The target is peptide methionine sulfoxide reductase MsrB: MAEKVHKTEQEWKEILSSEQFQVTRKKGTERAFTGKYLDHHEKGIYGCVCCGNDLFRSETKYESGTGWPSFYEPVAAENVHTEKDTGWFMTRIEVLCSRCDAHLGHVFPDGPKPTGLRYCINSVSLAFAKPEKTGK

The starting design is an 85-residue minibinder: QFFKKMSREEMIKELKKAREMFKKLYEELAKKDDPEAKEEYNELMKMFEELLEEVEESPDLEEMYKKYNRLMHMMNNFMKRLKNQ

Structure prediction before any mutation:
Amino acid sequence: MAEKVHKTEQEWKEILSSEQFQVTRKKGTERAFTGKYLDHHEKGIYGCVCCGNDLFRSETKYESGTGWPSFYEPVAAENVHTEKDTGWFMTRIEVLCSRCDAHLGHVFPDGPKPTGLRYCINSVSLAFAKPEKTGK
Amino acid sequence: QFFKKMSREEMIKELKKAREMFKKLYEELAKKDDPEAKEEYNELMKMFEELLEEVEESPDLEEMYKKYNRLMHMMNNFMKRLKNQ
């Protein structure tokens, strides 16, 4: 299991950009169609911008037409966790980084096979890393 | 279980309720000097009216459910951004 990361809000504020802090620590959402990873198609791993935990593989990314990066599953079930998120117009299921509790986005049951799930994730919560060139 | 799919009739009912609530919220928000929020509201209302018309006719309920979830997600996000200002 990955060890939990604990920092105060002030400590996070000092290392994150204002937008990163507002999204990951204060549960904000980037505007649709504005995120840097929306049209991103490179092979690699999307990790948590706060703590570096691996979250999503490029192979599970797909075009949903929604305006946010969409994935049909995380790299592993234990790398994210979910919470109920009651809102004004609907109750959503929040997706968080299991290591540092960063807000990542929400998951919906309207995704493609094989999972039927759509992880609707803020680009601001992610940091992309290419695979190592030296191979395995 | 957190996920429940909706029938056409349920989607139409909830869309009509949400439309009235969203219209009333604009009256409160119109008092703010925030042209970006007003533009976003207009875009959301356009999407709303289009979806309500489409969901009544479309044979593809899975596609309607995807559009429904997207719109409600965007509306929740919009309200959350305004509340945090």
């Amino acid at each position: 299991m990955a060890e939990k990361v604990h920092k105060t809000e002030q400590e996070w504020k000092e290392i994150l950009s204002s937008e990163q802090f507002q999204v990951t620590r204060k549960k904000g959402t980037e505007r649709a169609f504005t995120g840097k990873y929306l049209d991103h198609h490179e092979k690699g791993i999307y990790g948590c911008v706060c703590c570096g935990n691996d979250l999503f593989r490029s192979e599970t990314k797909y075009e949903s037409g929604t305006g946010w990066p969409s994935f049909y599953e995380p790299v592993a079930a234990e790398n994210v966790h979910t919470e109920k998120d009651t809102g004004w117009f609907m109750t959503r299921i929040e997706v968080l980084c299991s290591r540092c509790d960063a807000h990542l986005g929400h998951v919906f049951p309207d995704g493609p096979k094989p999972t039927g799930l759509r992880y609707c994730i803020n680009s601001v919560s992610l940091a992309f890393a290419k695979p190592e060139k030296t191979g395995k | 279980q957190f996920f429940k799919k909706m029938s056409r009739e349920e989607m139409i009912k909830e869309l009509k309720k949400a439309r009235e609530m969203f219209k009333k919220l604009y009256e409160e928000l119109a008092k703010k000097d925030d042209p970006e929020a007003k533009e976003e509201y207009n875009e959301l209302m356009k999407m709303f009216e289009e979806l309500l018309e489409e969901v009544e006719e479309s044979p593809d309920l899975e596609e309607m459910y995807k559009k429904y979830n997207r719109l409600m997600h965007m509306m929740n996000n919009f309200m959350k951004r305004l509340k945090n200002q």

Every structure and every effect on binding described here comes from computation, not experiment.

Round 1 swaps F to L at binder position 3 and N to R at position 69. The predicted verdict is strongly destabilizing for binding, so the starting design remains the parent, the best design so far. Loop residue 3 loses its hold on target I93, V107, F108 and P109. On helix 3, R69 meets target M90 but gives up F108 and a hydrogen bond to D110. Either loss could be responsible.

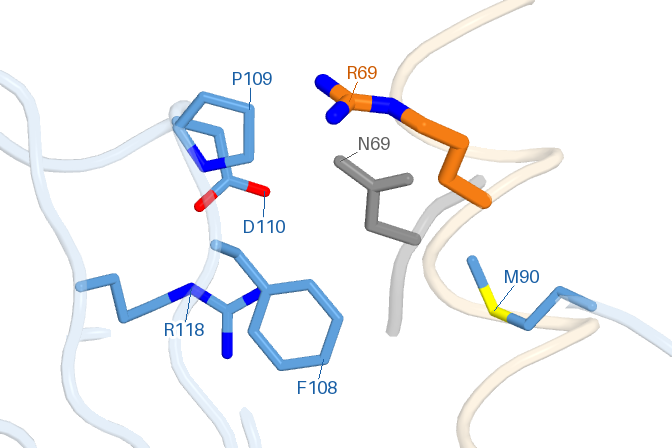
N to R at position 69 is shown near target M90, F108 and D110, with the old side chain gray, the new one orange and target residues blue. Only one of the repeated predictions is pictured each time, with dashes for its possible hydrogen bonds; the text goes by what most predictions agree on, which may be fewer bonds.

Round 2 swaps A to V at position 18, L to E at 25 and N to M at 76. The variant shows poorer predicted binding and is dropped. On helix 1, V18 still touches target F89, and E25 meets W88. M76 cannot reproduce asparagine's hydrogen bonds to the target backbone at W88, F89 and M90, a likely cost.

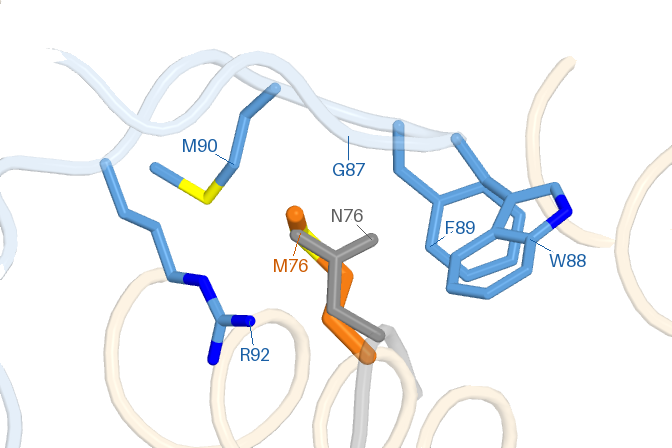
N to M at position 76 is shown beside target W88, F89 and M90.

Round 3 swaps H to D at position 73 and M to L at 79. The modelled association is weaker than in the parent. H73 nestles among target W68, R92, H106, F108 and C120, whereas the smaller aspartate only touches F108 and forms a salt bridge with R92. L79 keeps methionine's partners, which suggests that the missing ring is the problem.

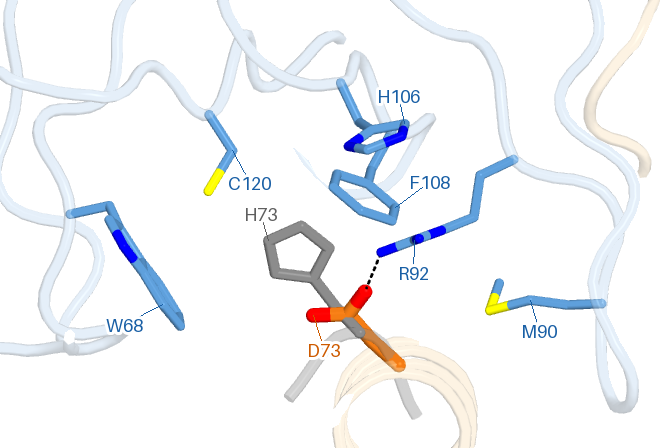
H to D at position 73 is shown among target W68, R92, H106 and F108.

Round 4 swaps F to V at position 2, F to Y at 3 and N to D at 76. Predicted engagement of the target intensifies, and this variant becomes the parent. Where F2 only grazes target I93, V2 lies against K84, T91, R92 and I93. Y3 stays aromatic and adds hydrogen bonds to the target backbone at I93 and V107, while D76 preserves asparagine's backbone bonds. The new N-terminal contacts plausibly help, although no swap is tested alone.

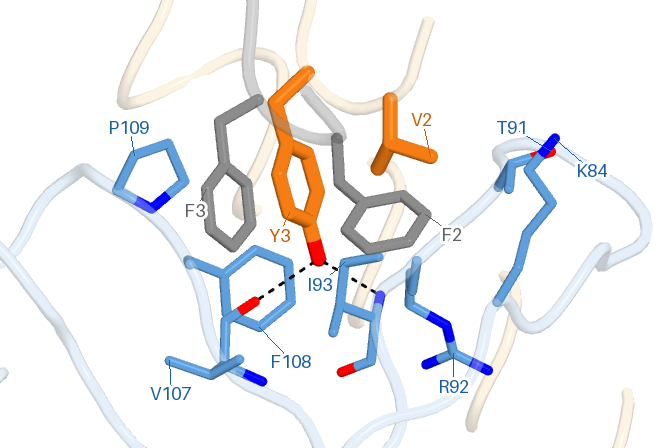
F to V at position 2 and F to Y at 3 are shown with target T91, I93 and V107.

Round 5 swaps E to I at position 36 and D to Q at 76. The computed call is that binding is down. I36, on helix 2, forfeits a salt bridge to target R31. Q76 keeps the backbone hydrogen bonds but no longer rests against target W88 and F89, so its extra length may fit less well.

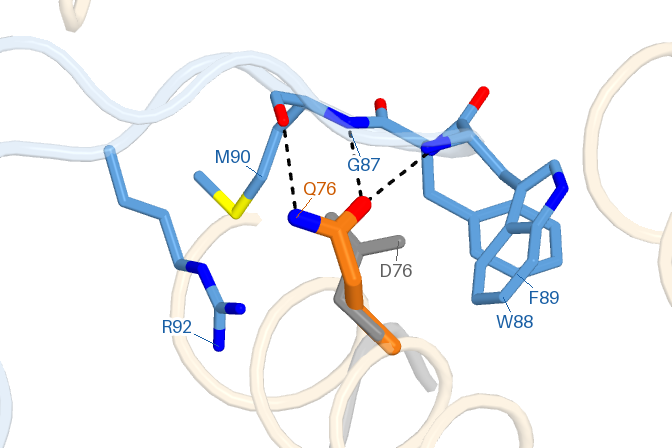
D to Q at position 76 is shown beside target W88, F89 and R92.

Round 6 swaps A to K at position 18, D to L at 76 and K to H at 80. The predicted effect on binding is severely detrimental. K18 still contacts target F89, but L76 loses the hydrogen bonds to that loop, and H80 loses lysine's bond to the backbone of target K27. These missing polar anchors probably contribute.

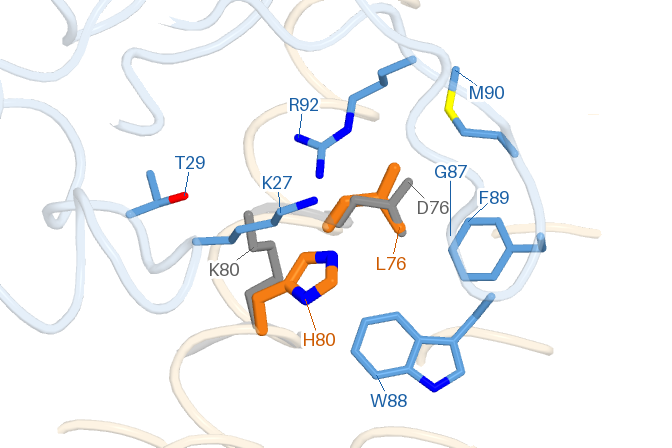
D to L at position 76 and K to H at 80 are shown with target K27, W88 and F89.

Round 7 swaps F to L at position 22, M to E at 72 and H to Y at 73. The predicted verdict is strongly destabilizing for binding. The binder cannot be placed reliably, so its new contacts are unknown. A charge beside hydrophobic target F89 and M90 could be harmful, as could a larger ring in histidine's pocket or the removal of binder F22 from the side of target F89.

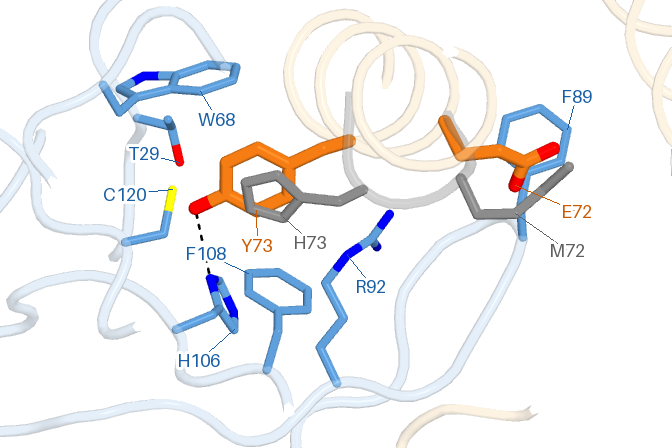
M to E at position 72 and H to Y at 73 are shown with target W68, F89 and H106.

Round 8 swaps E to D at position 36, R to K at 70 and R to Q at 81. The variant shows essentially unchanged predicted binding, and the parent stays. K70 still touches target T66. D36 loses the salt bridge to target R31, while Q81 removes a positive charge near R31 and a hydrogen bond to the backbone of target E30. These effects may cancel.

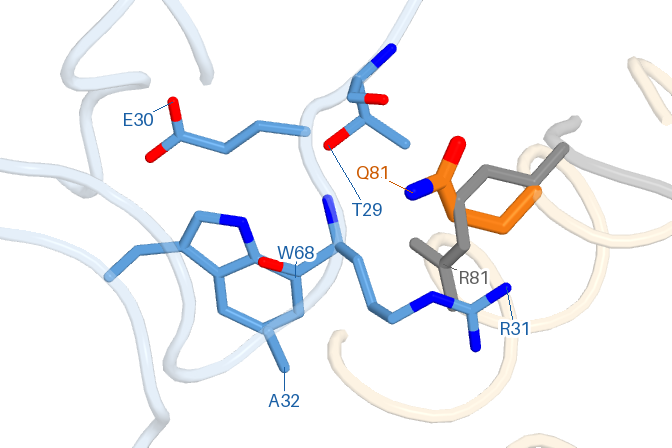
R to Q at position 81 is shown near target T29, E30 and R31.

Round 9 swaps Y to F at position 3, M to I at 21 and N to Y at 77. The modelled association is far weaker than in the parent. Lacking the hydroxyl, F3 loses the hydrogen bonds to target I93 and V107, and neighbouring binder V2 sheds contacts. Y77 still touches target T29 and W68 but no longer bonds to R92. I21 retains its contact, so the lost hydrogen bonds are the likelier cause.

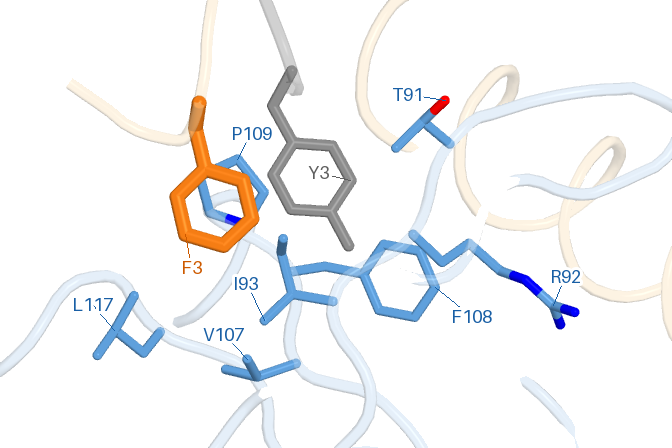
Y to F at position 3 is shown beside target I93, V107 and F108.

Round 10 swaps E to Q at position 36 and N to S at 84. Predicted engagement persists at about the parent's level, and neither swap is kept. Q36 touches target R31 without a salt bridge, and S84 loses a glancing contact with target Q22. Neither original interaction appears essential.

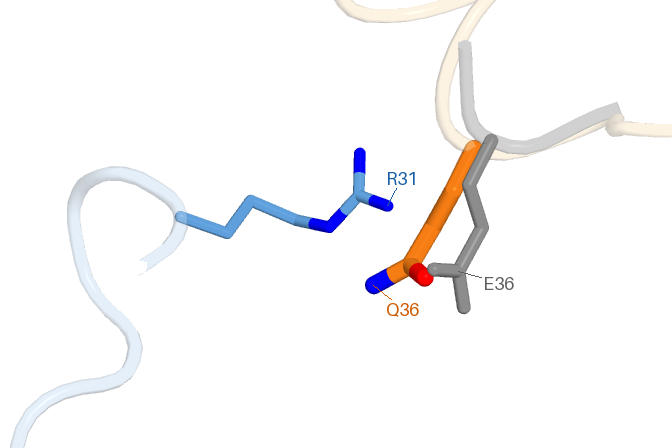
E to Q at position 36 is shown with target R31.

Round 11 swaps A to L at position 18 and D to P at 34. The computed call is that binding is down. L18 remains against target F89, and loop residue P34 loses only a faint contact with target R31. These local changes explain little, but binder V2 also withdraws from target K84, R92 and I93, perhaps outweighing new salt bridges elsewhere.

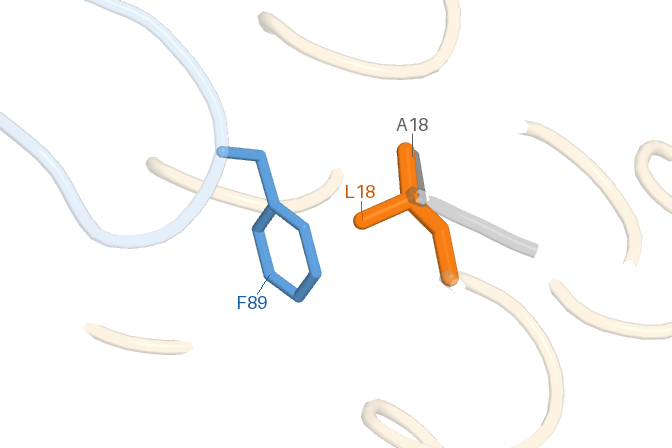
A to L at position 18 is shown with target F89.

Round 12 swaps M to G at position 74 and D to Y at 76. The predicted effect on binding is severely detrimental, and no dependable model of the complex emerges. Glycine removes the side chain that meets target W68 and may loosen helix 3. Tyrosine is probably too bulky for aspartate's place against the target loop.

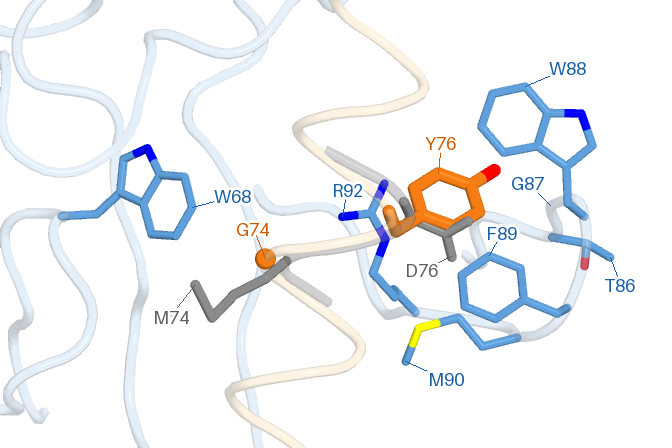
M to G at position 74 and D to Y at 76 are shown with target W68, W88 and F89.

Round 13 swaps N to L at position 69 and N to E at 77. The predicted verdict is stabilizing for binding, and both swaps carry forward. Residue 69 shifts from target M90 to P109 and D110. E77 turns a hydrogen bond with target R92 into a salt bridge and also hydrogen-bonds to T29. An acid plausibly suits that arginine, though leucine may share the credit.

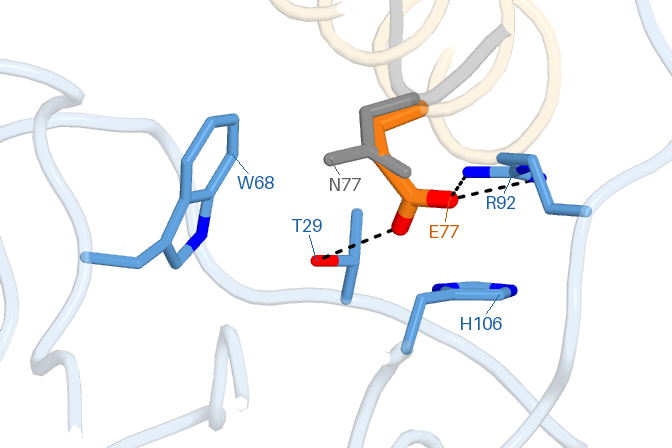
N to E at position 77 is shown among target T29, W68 and R92.

Round 14 swaps E to A at position 27 and R to W at 81. The variant shows better predicted binding and becomes the parent. Binder position 27 has no lasting target contact in either form. W81 leaves target T29 but stays against R31, where a neutral aromatic ring may be a better partner than another arginine. The swaps are not tested separately.

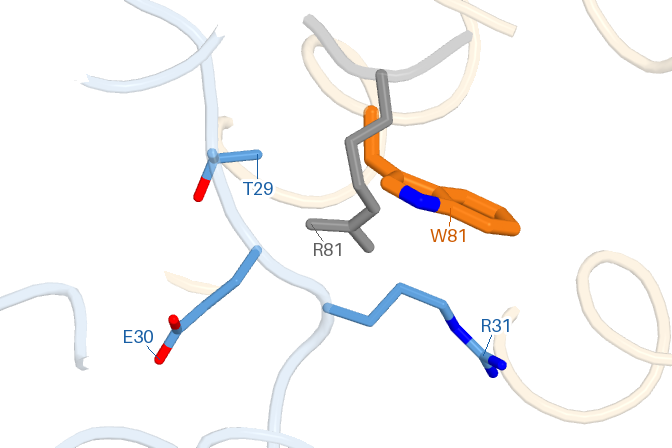
R to W at position 81 is shown near target T29, E30 and R31.

Round 15 swaps P to E at position 35, E to D at 36 and Y to F at 65. The modelled association is about as strong as in the parent, which is retained. D36 keeps the salt bridge to target R31 and adds a backbone hydrogen bond, without evident benefit. Positions 35 and 65 make no persistent target contact before or after.

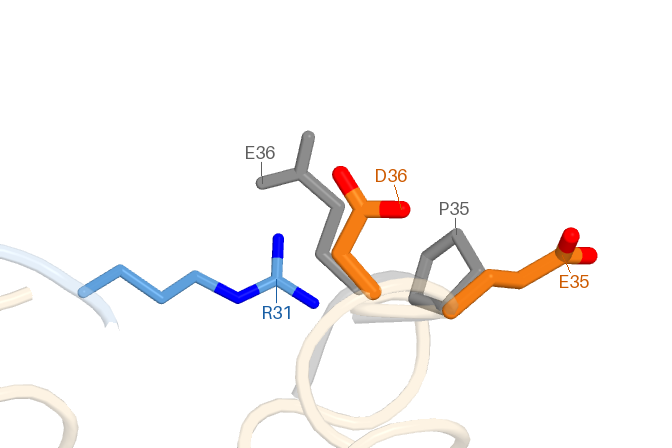
P to E at position 35 and E to D at 36 are shown with target R31.

Round 16 swaps L to T at position 69, D to I at 76 and M to F at 79. Predicted engagement wanes. T69 trades target P109 for F108, and F79 stays on target W88. I76 loses the hydrogen bonds to the target backbone, again suggesting that a hydrophobic side chain cannot substitute here.

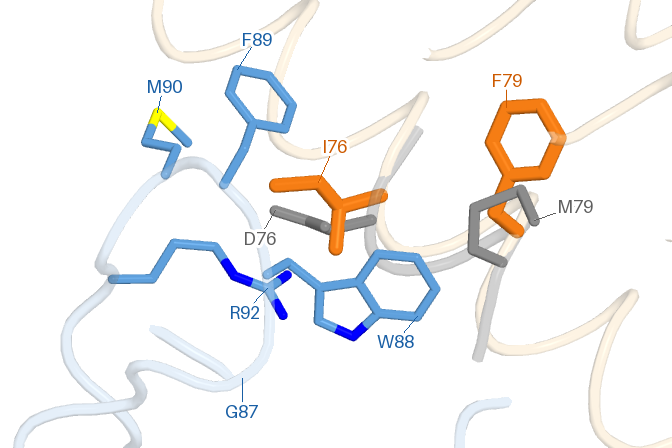
D to I at position 76 and M to F at 79 are shown beside target W88, F89 and M90.

Round 17 swaps M to I at position 21 and K to R at 67. The computed call is that binding is roughly flat, and the parent stays. Isoleucine, like methionine, offers target F89 a hydrophobic surface, while neither residue at position 67 consistently reaches the target.

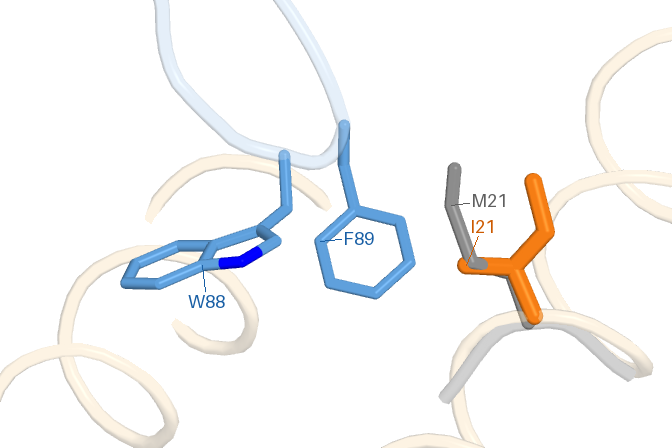
M to I at position 21 is shown near target W88 and F89.

The best design overall is the round 14 variant, which carries V2, Y3, A27, L69, D76, E77 and W81 and is predicted to bind far better than the start, with a confidently modelled interface: QVYKKMSREEMIKELKKAREMFKKLYAELAKKDDPEAKEEYNELMKMFEELLEEVEESPDLEEMYKKYLRLMHMMDEFMKWLKNQ

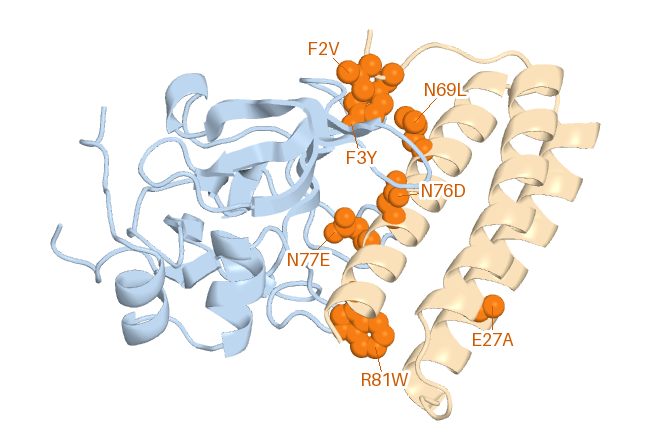
The final complex is shown with the target pale blue, the binder pale orange and side chains that differ from the start as orange spheres.

The predictions favor an interface carried by binder helix 3 and the N-terminal loop, although each preference is inferred from combined swaps. Position 76 calls for a short hydrogen-bond acceptor, aspartate or asparagine, against the target backbone from W88 to M90. Histidine at 73 suits the pocket of target W68, H106, F108 and C120, and glutamate at 77 complements target R92. Tyrosine at 3, beside valine at 2, supplies both packing and hydrogen bonds at target I93 and V107.

Around these anchors, the predictions favor hydrophobic side chains on helices 1 and 3 against target W88 and F89, methionine at 74 on target W68, leucine at 69 by target P109 and tryptophan at 81 against target R31. Positions 21 and 36 tolerate conservative swaps. The changes to avoid, seen only in variants with poorer predicted binding, are longer or hydrophobic residues at 76, aspartate or tyrosine at 73, a retreat to phenylalanine or leucine at 3, tyrosine at 77, added bulk at 18, glutamate at 72 and glycine at 74.